# A minibinder against a Chloroflexota toxin–antitoxin repressor

The target is the cytotoxic translational repressor of a toxin–antitoxin stability system from a Chloroflexota bacterium, and the starting design is a helical minibinder of 65 residues. All structures and outcomes here are computed predictions, and real binding may differ.

Target sequence: MKTPAWSEVEAFCRIDGWVEVDEGRSVDHRYYRLVLDDGAVLETRVSHSGKKTMSPGRWKAILRDQLRVSDSDFWACLRNKKPVERPSTPPDESETEQVPAWAAVVLSTRLKMSPAQIAALGRDQAIQLAREAWSKPPG

Starting design: QLSEEEMEKLLEKALKEMQKEFGLTDDQVEIMREFFRQAMKRGQIKNYEQLREEMKEFYEVIFKQ

The two are predicted to dock like this:
């Protein structure tokens, strides 16, 4: 899956009518906000490292949870320089549900979880648990 | 399934590219080497594209946060 550079996410926000907001001080990120017609308020943060890209899993989560647009509508917005016609159908949770191999290794080695225990986790749950396990020294 | 020699070549290539792109310290590279070697030996990484995608996610979740 092709993923955008952060500068492309920022360009999308500007084209799609998001407003840069001062959501407190952050040296590493800029924040954008969009208010939808139904009153929903969307927020996303864009890294100051504009040339860097992101993982497909993170990109799908950003599309789903922050931008609320499909991958195709995101790229179409950039190509056509026109705001997204909403509603747009973002990736659903099932498209991001597979536990990453690296997370499975962390959970099995640091928390001694069995393959069955790991398979019972959702993707985001497994990633969060792996991050927490990493922050604590192994026993 | 790849041979151990092929796995180590792909792993080293991916680590060098990650270090260049994200400015990883030598310690960070060694941490990634250990975990991704294990993932590859377990058959959990199917190809180079997946290896690179998962390394970026590992960096974002573990090192950047």
């Amino acid at each position: 899956m092709k993923t955008p550079a952060w500068s492309e996410v920022e360009a999308f926000c500007r084209i799609d009518g998001w407003v840069e907001v001062d959501e407190g001080r952050s040296v590493d990120h800029r924040y954008y906000r969009l208010v939808l017609d139904d009153g929903a308020v969307l927020e996303t943060r864009v890294s100051h490292s504009g040339k860097k890209t992101m993982s497909p899993g993170r990109w799908k989560a950003i599309l789903r949870d922050q931008l609320r647009v499909s991958d195709s509508d995101f790229w179409a917005c950039l190509r056509n320089k026109k705001p997204v016609e909403r509603p747009s159908t973002p990736p659903d949770e099932s498209e991001t549900e597979q536990v990453p191999a690296w997370a499975a290794v962390v959970l099995s080695t640091r928390l001694k979880m069995s393959p069955a225990q790991i398979a019972a986790l959702g993707r985001d749950q497994a990633i969060q648990l792996a991050r927490e396990a990493w922050s604590k020294p192994p026993g | 399934q790849l041979s151990e020699e092929e796995m180590e070549k792909l792993l080293e290539k991916a680590l060098k590219e990650m270090q260049k792109e994200f400015g990883l310290t030598d310690d960070q590279v060694e941490i990634m080497r250990e975990f991704f070697r294990q993932a590859m030996k377990r058959g959990q990484i199917k190809n180079y594209e997946q290896l690179r995608e998962e390394m970026k996610e590992f960096y974002e979740v573990i090192f950047k946060q």

The binder lays its second and third helices against a helical face of the target. Its F36, F58, V61 and I62 gather around target W102, while its I31 and F35 meet target W134. Binder E54 hydrogen-bonds to the backbone of target A101 and W102, and binder E57 forms a salt bridge with target R123. Each variant is made from, and compared with, the best design so far, called the template.

1. E53I+E54I+Q65R scores far below the starting design. Binder E53 and Q65 contribute little contact, whereas E54 makes backbone hydrogen bonds that an isoleucine side chain cannot. That loss is a plausible cause, but the variant has no reliable pose to confirm it.

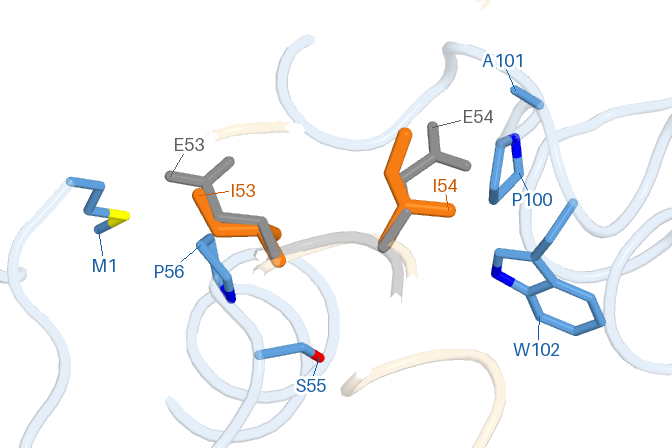
E54I and E53I laid onto the earlier pose near target P100, A101 and W102, with old side chains gray, new ones orange and target residues blue. Dashes in these pictures mark polar contacts in a single prediction; a bond that most other predictions lack is treated as absent in the text.

2. With E54I+V61W, predicted binding is much weaker, and the binder's placement is again uncertain. Besides the loss of the polar group at position 54, a tryptophan may crowd the space that valine fills among target W102, I127 and R131.

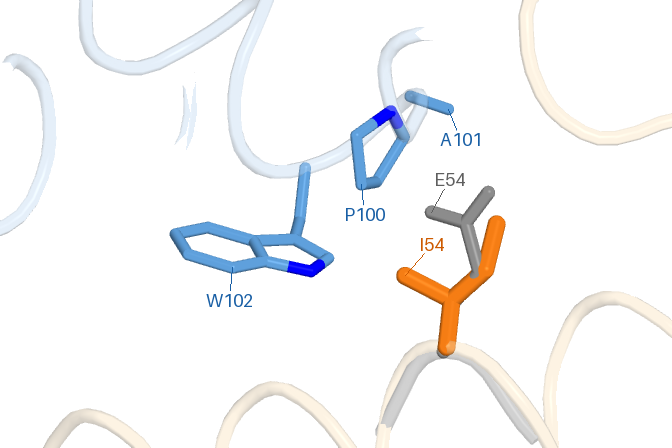
E54I laid onto the earlier pose, beside target P100, A101 and W102.

3. N47S+E49R+E54N is predicted to strengthen binding and becomes the template. The pose shifts, and previously idle positions engage the target: loop residue S47 touches target L36 and hydrogen-bonds to target D37, with which R49 in helix 3 forms a salt bridge. Binder N54 keeps the backbone hydrogen bonds using a shorter, neutral side chain. Offering the aspartate a positive partner probably helps, although no substitution is tested alone.

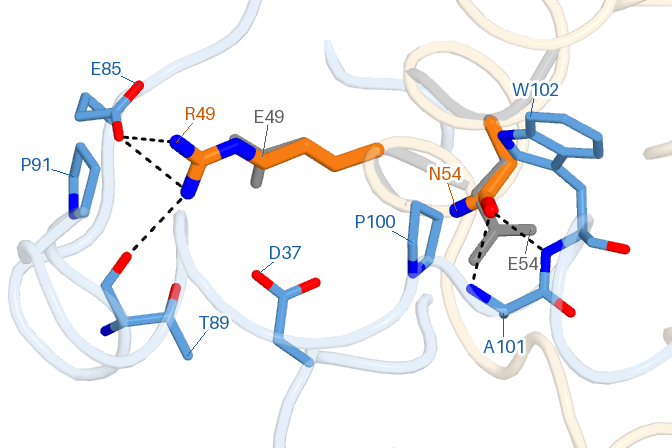
E54N and E49R with target D37, A101 and W102, the old binder laid onto the new pose.

4. Q1S+E6M scores above the template and is carried forward. In helix 1, E6 pairs with target R33 but also lies near the like charge of target E23. Methionine gives up the salt bridge and rests against that arginine, so relief of repulsion may explain the gain. The binder's first residue loses only glancing contacts.

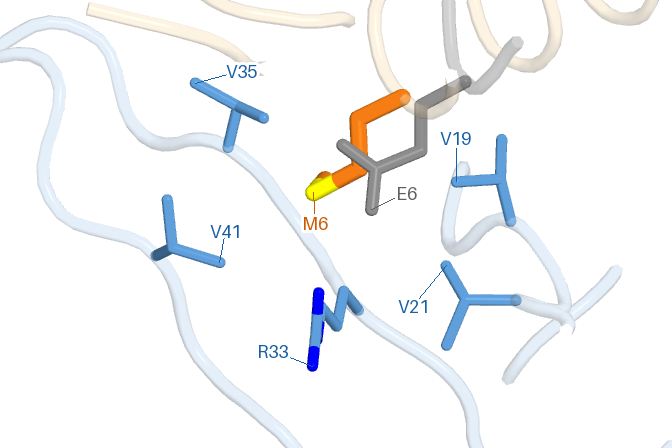
E6M among target V19, V21, R33 and V35.

5. K9R+F35V is predicted to weaken binding. Arginine at position 9 keeps the hydrogen bond to the backbone of target E20 but leaves target V19 and V21. In helix 2, the small valine no longer reaches target V106 or W134, and binder N54 also loses its backbone hydrogen bonds. Reduced packing at either site could be responsible.

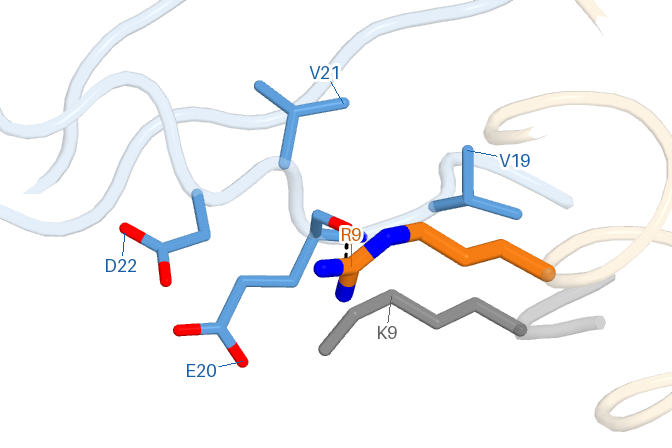
K9R beside target V19, E20, V21 and D22.

6. F35V+R42L scores about level with the template, which is retained. Valine sheds the same contacts as before, and leucine exchanges a hydrogen bond to target S108 for contact with target A101. Binder N54 again loses its hydrogen bonds, but new packing by binder Q38 and A39 may compensate. Phenylalanine at position 35 thus appears dispensable in some settings.

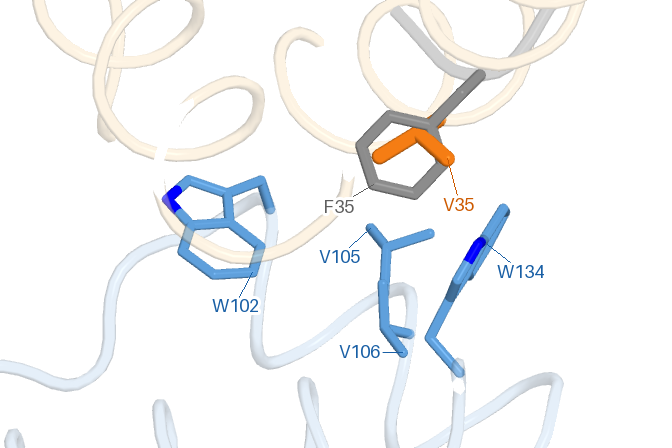
F35V facing target W102, V105, V106 and W134.

7. Predicted binding is far weaker for A39M+N54L, and no dependable pose emerges. Leucine cannot reproduce the asparagine's hydrogen bonds, while methionine adds bulk where alanine only grazes target V105. Either could upset the fit.

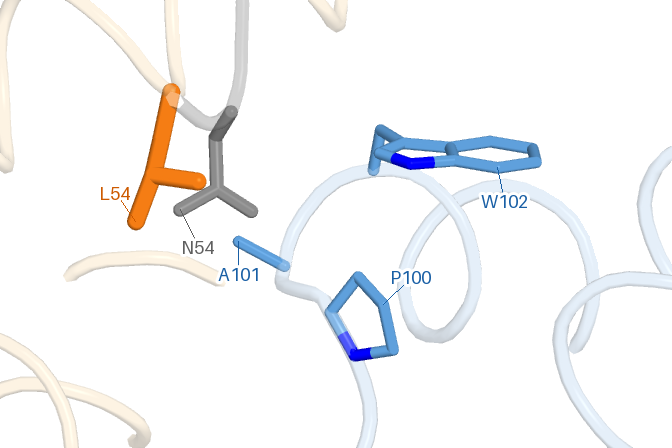
N54L near target P100, A101 and W102.

8. F58M+V61I scores far below the template. Both helix 3 positions keep their partners, target W102 and W134 for the first and target W102, I127 and R131 for the second, though binder F35 slips off target W102. These contacts hardly explain so large a drop; exact side-chain shape may matter here.

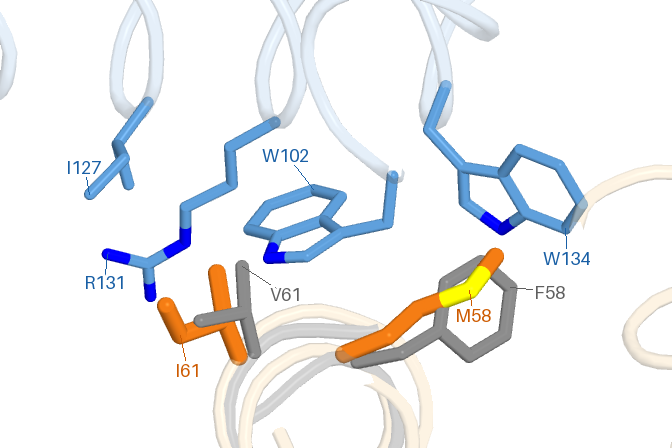
V61I and F58M with target W102, I127, R131 and W134.

9. For E5I+R42E, predicted binding is weaker. Isoleucine removes a negative charge near target E23 but finds no steady contact, and glutamate loses the hydrogen bond to target S108. Variant 6 loses that bond at no net cost, so its absence alone is a doubtful explanation.

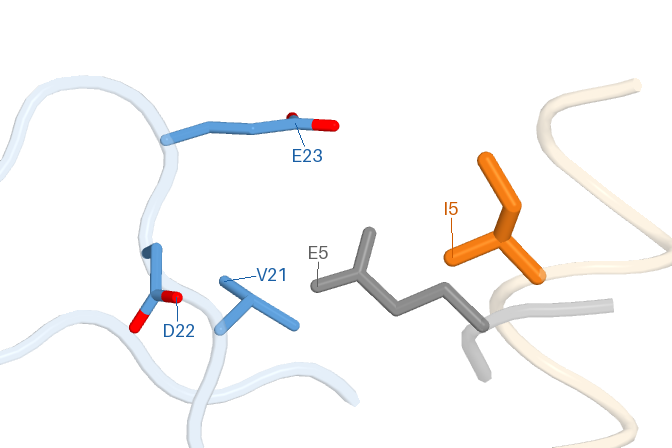
E5I near target V21, D22 and E23.

10. E5K+N54Q is predicted to weaken binding greatly. Lysine removes the like-charge pairing with target E23 and merely brushes target D22. Glutamine preserves the backbone hydrogen bonds and adds contact with target P100, while binder F35 parts from target W102. The longer amide may disturb nearby packing, but the contacts give no clear cause.

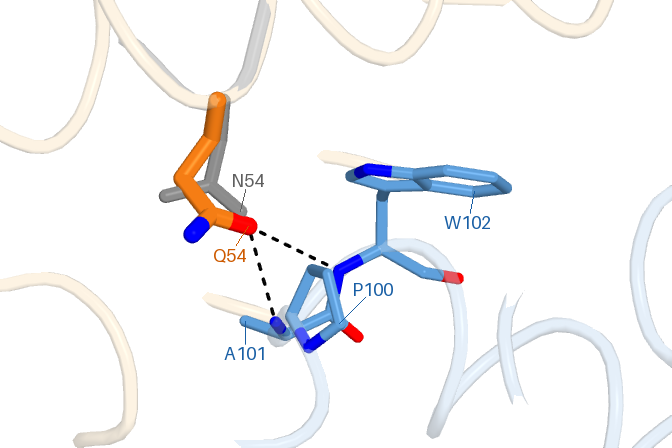
N54Q against target P100, A101 and W102.

11. R49Q+V61A falls far below the template in score. Glutamine forfeits salt bridges to target D37 and E95. Alanine loses target I127, although its backbone gains a hydrogen bond to target R131. The missing charge and the thinner hydrophobic packing may both contribute.

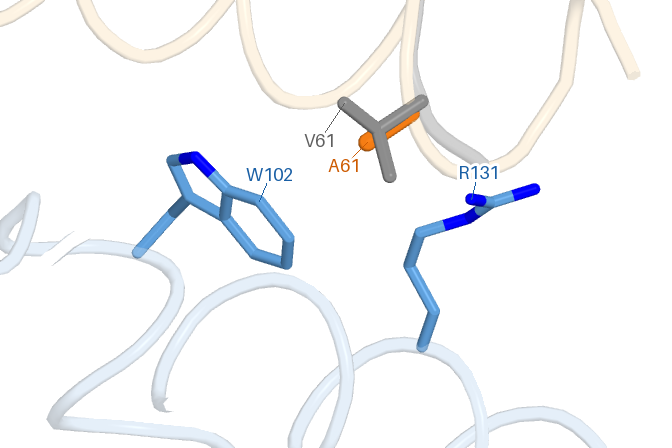
V61A with target W102 and R131, the old binder laid onto the new pose.

12. L2E+F36H gives weaker predicted binding. Near the binder's N terminus, glutamate trades a hydrophobic contact with target V35 for a salt bridge to target R33, at the price of approaching acidic target D22. The smaller, more polar histidine scarcely reaches target W102, and binder F35 and F58 each lose a tryptophan contact, suggesting a looser aromatic cluster.

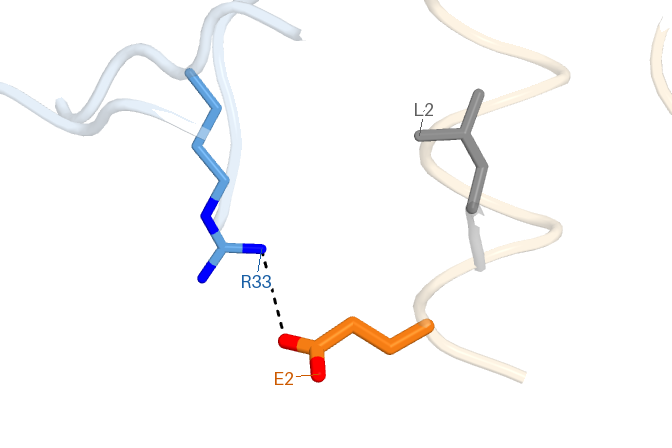
L2E beside target R33, the old binder laid onto the new pose.

13. K9R+E57D is predicted to weaken binding sharply. This time arginine keeps the lysine's contacts and adds a salt bridge to target D22. Aspartate in helix 3 still hydrogen-bonds to target W102 but loses target P100 and the salt bridge to target R123. Its shorter reach is a likely cause, though K9R also appears in the lower-scoring variant 5.

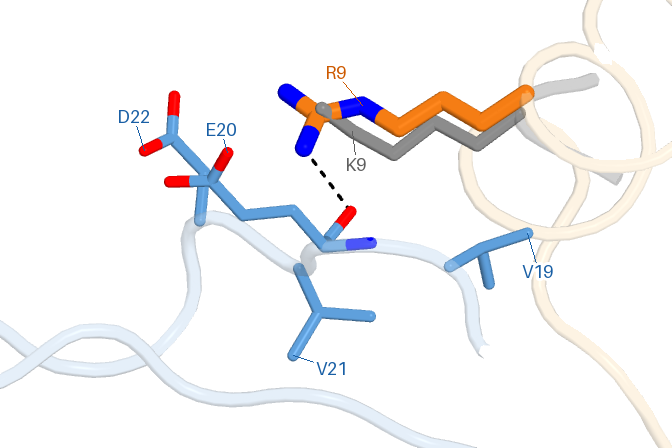
K9R alongside target V19, E20, V21 and D22.

14. K13S+F35N scores below the template. Binder K13 lies along target G17, W18 and V19 and hydrogen-bonds to the backbone of target R14, whereas serine makes only faint contacts. Asparagine gains a hydrogen bond to the backbone of target W102 but abandons target V106 and W134. The pose shifts, perhaps because both helices lose support.

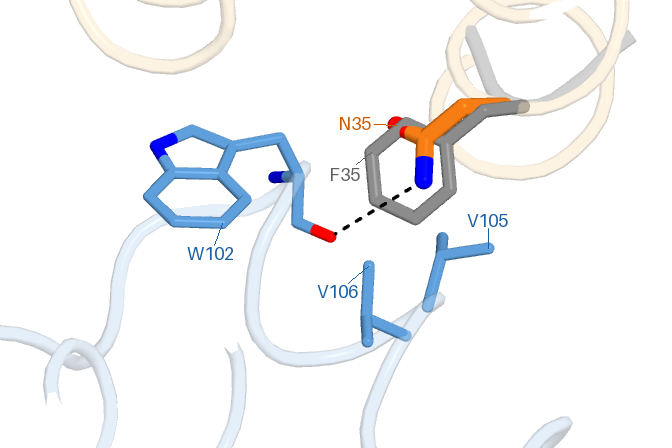
F35N with target W102, V105 and V106, the old binder laid onto the new pose.

15. Predicted binding is weaker with F36I+Y48K. Isoleucine hardly meets target W102, and lysine at the start of helix 3 only skims the surface where tyrosine rests on target G17. Broad, flat rings probably cover these sites better.

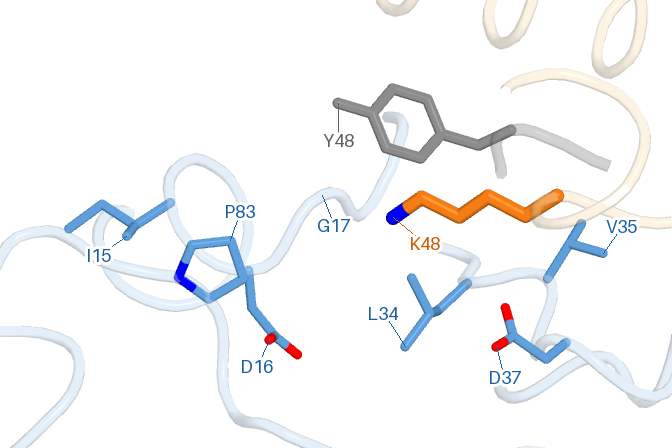
Y48K near target G17, L34, V35 and D37.

16. E17D+K46R is predicted to strengthen binding and becomes the template. In the binder's loop, lysine touches target G39, while arginine instead lies against target D38 and hydrogen-bonds to the backbone of target D37. The new aspartate only grazes target R14, and binder K9 loses a hydrogen bond. The arginine's fit to this acidic loop seems the likelier source of the gain, but it is not isolated.

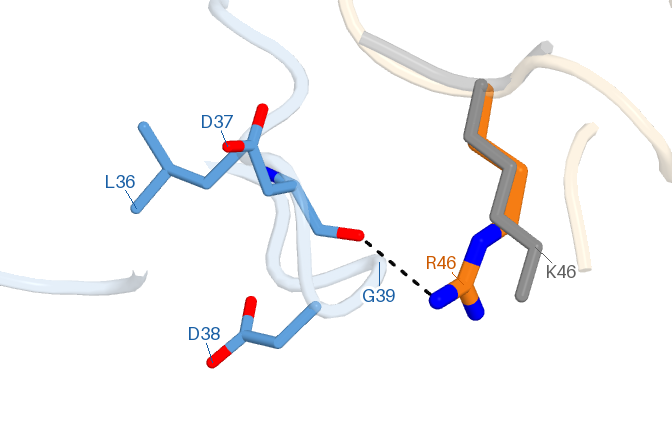
K46R beside target L36, D37, D38 and G39.

17. L2F+I31L+N54D scores far below the template. The new phenylalanine and leucine keep contact with target V35 and W134, respectively. Aspartate still touches target W102 but loses the backbone hydrogen bonds. A short, charged side chain left unpaired there may be costly, though the other substitutions could share the blame.

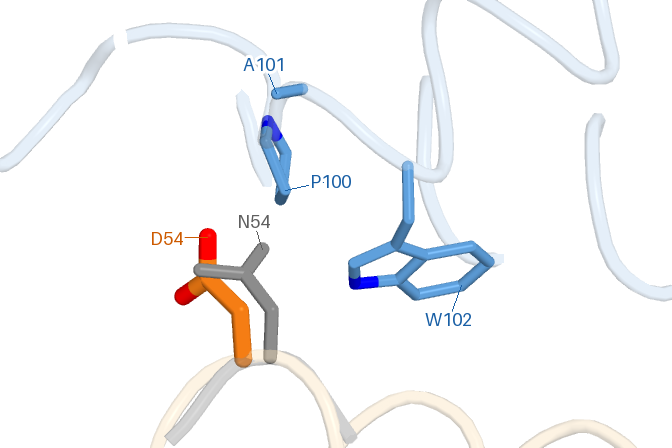
N54D next to target P100, A101 and W102.

The best design is variant 16, which scores far above the start and has a confidently predicted interface. It carries Q1S+E6M+E17D+K46R+N47S+E49R+E54N.

Final design: SLSEEMMEKLLEKALKDMQKEFGLTDDQVEIMREFFRQAMKRGQIRSYRQLRENMKEFYEVIFKQ

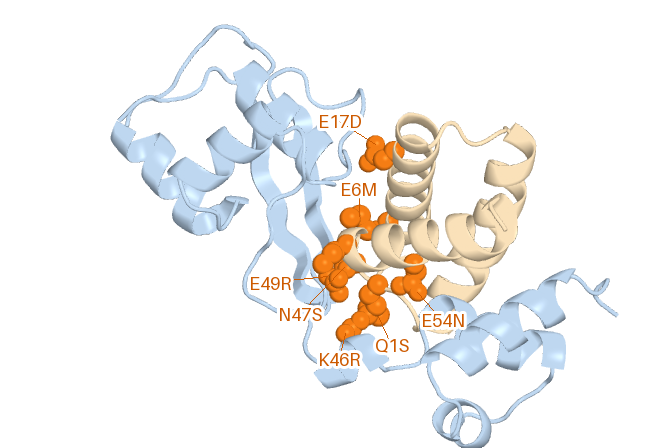
The final complex, with the target pale blue, the binder pale orange and side chains that differ from the start as orange spheres.

The predictions favor a close-fitting hydrophobic surface around target W102 and W134, supplied by binder I31, F35, F36, F58, V61 and I62. Position 35 accepts valine in one combination, but every variant altering 36, 58 or 61 scores lower. Beside this cluster, they favor asparagine at binder position 54, facing the backbone of target A101 and W102, and glutamate at 57, long enough to reach target R123.

At the target's acidic D37–D38 loop, the favored binder presents hydrogen-bond donors and positive charge through R46, S47 and R49, with aromatic Y48 alongside. Nearer its N terminus, nonpolar L2 and M6 and the long K13 cover the surface around target V19, R33 and V35.

Because the substitutions come in groups, the cautions are inferences. The predictions argue against hydrophobic residues, glutamine or aspartate at binder position 54, against resizing V61, and against shortening or neutralizing the side chains that form salt bridges with target R123 and D37.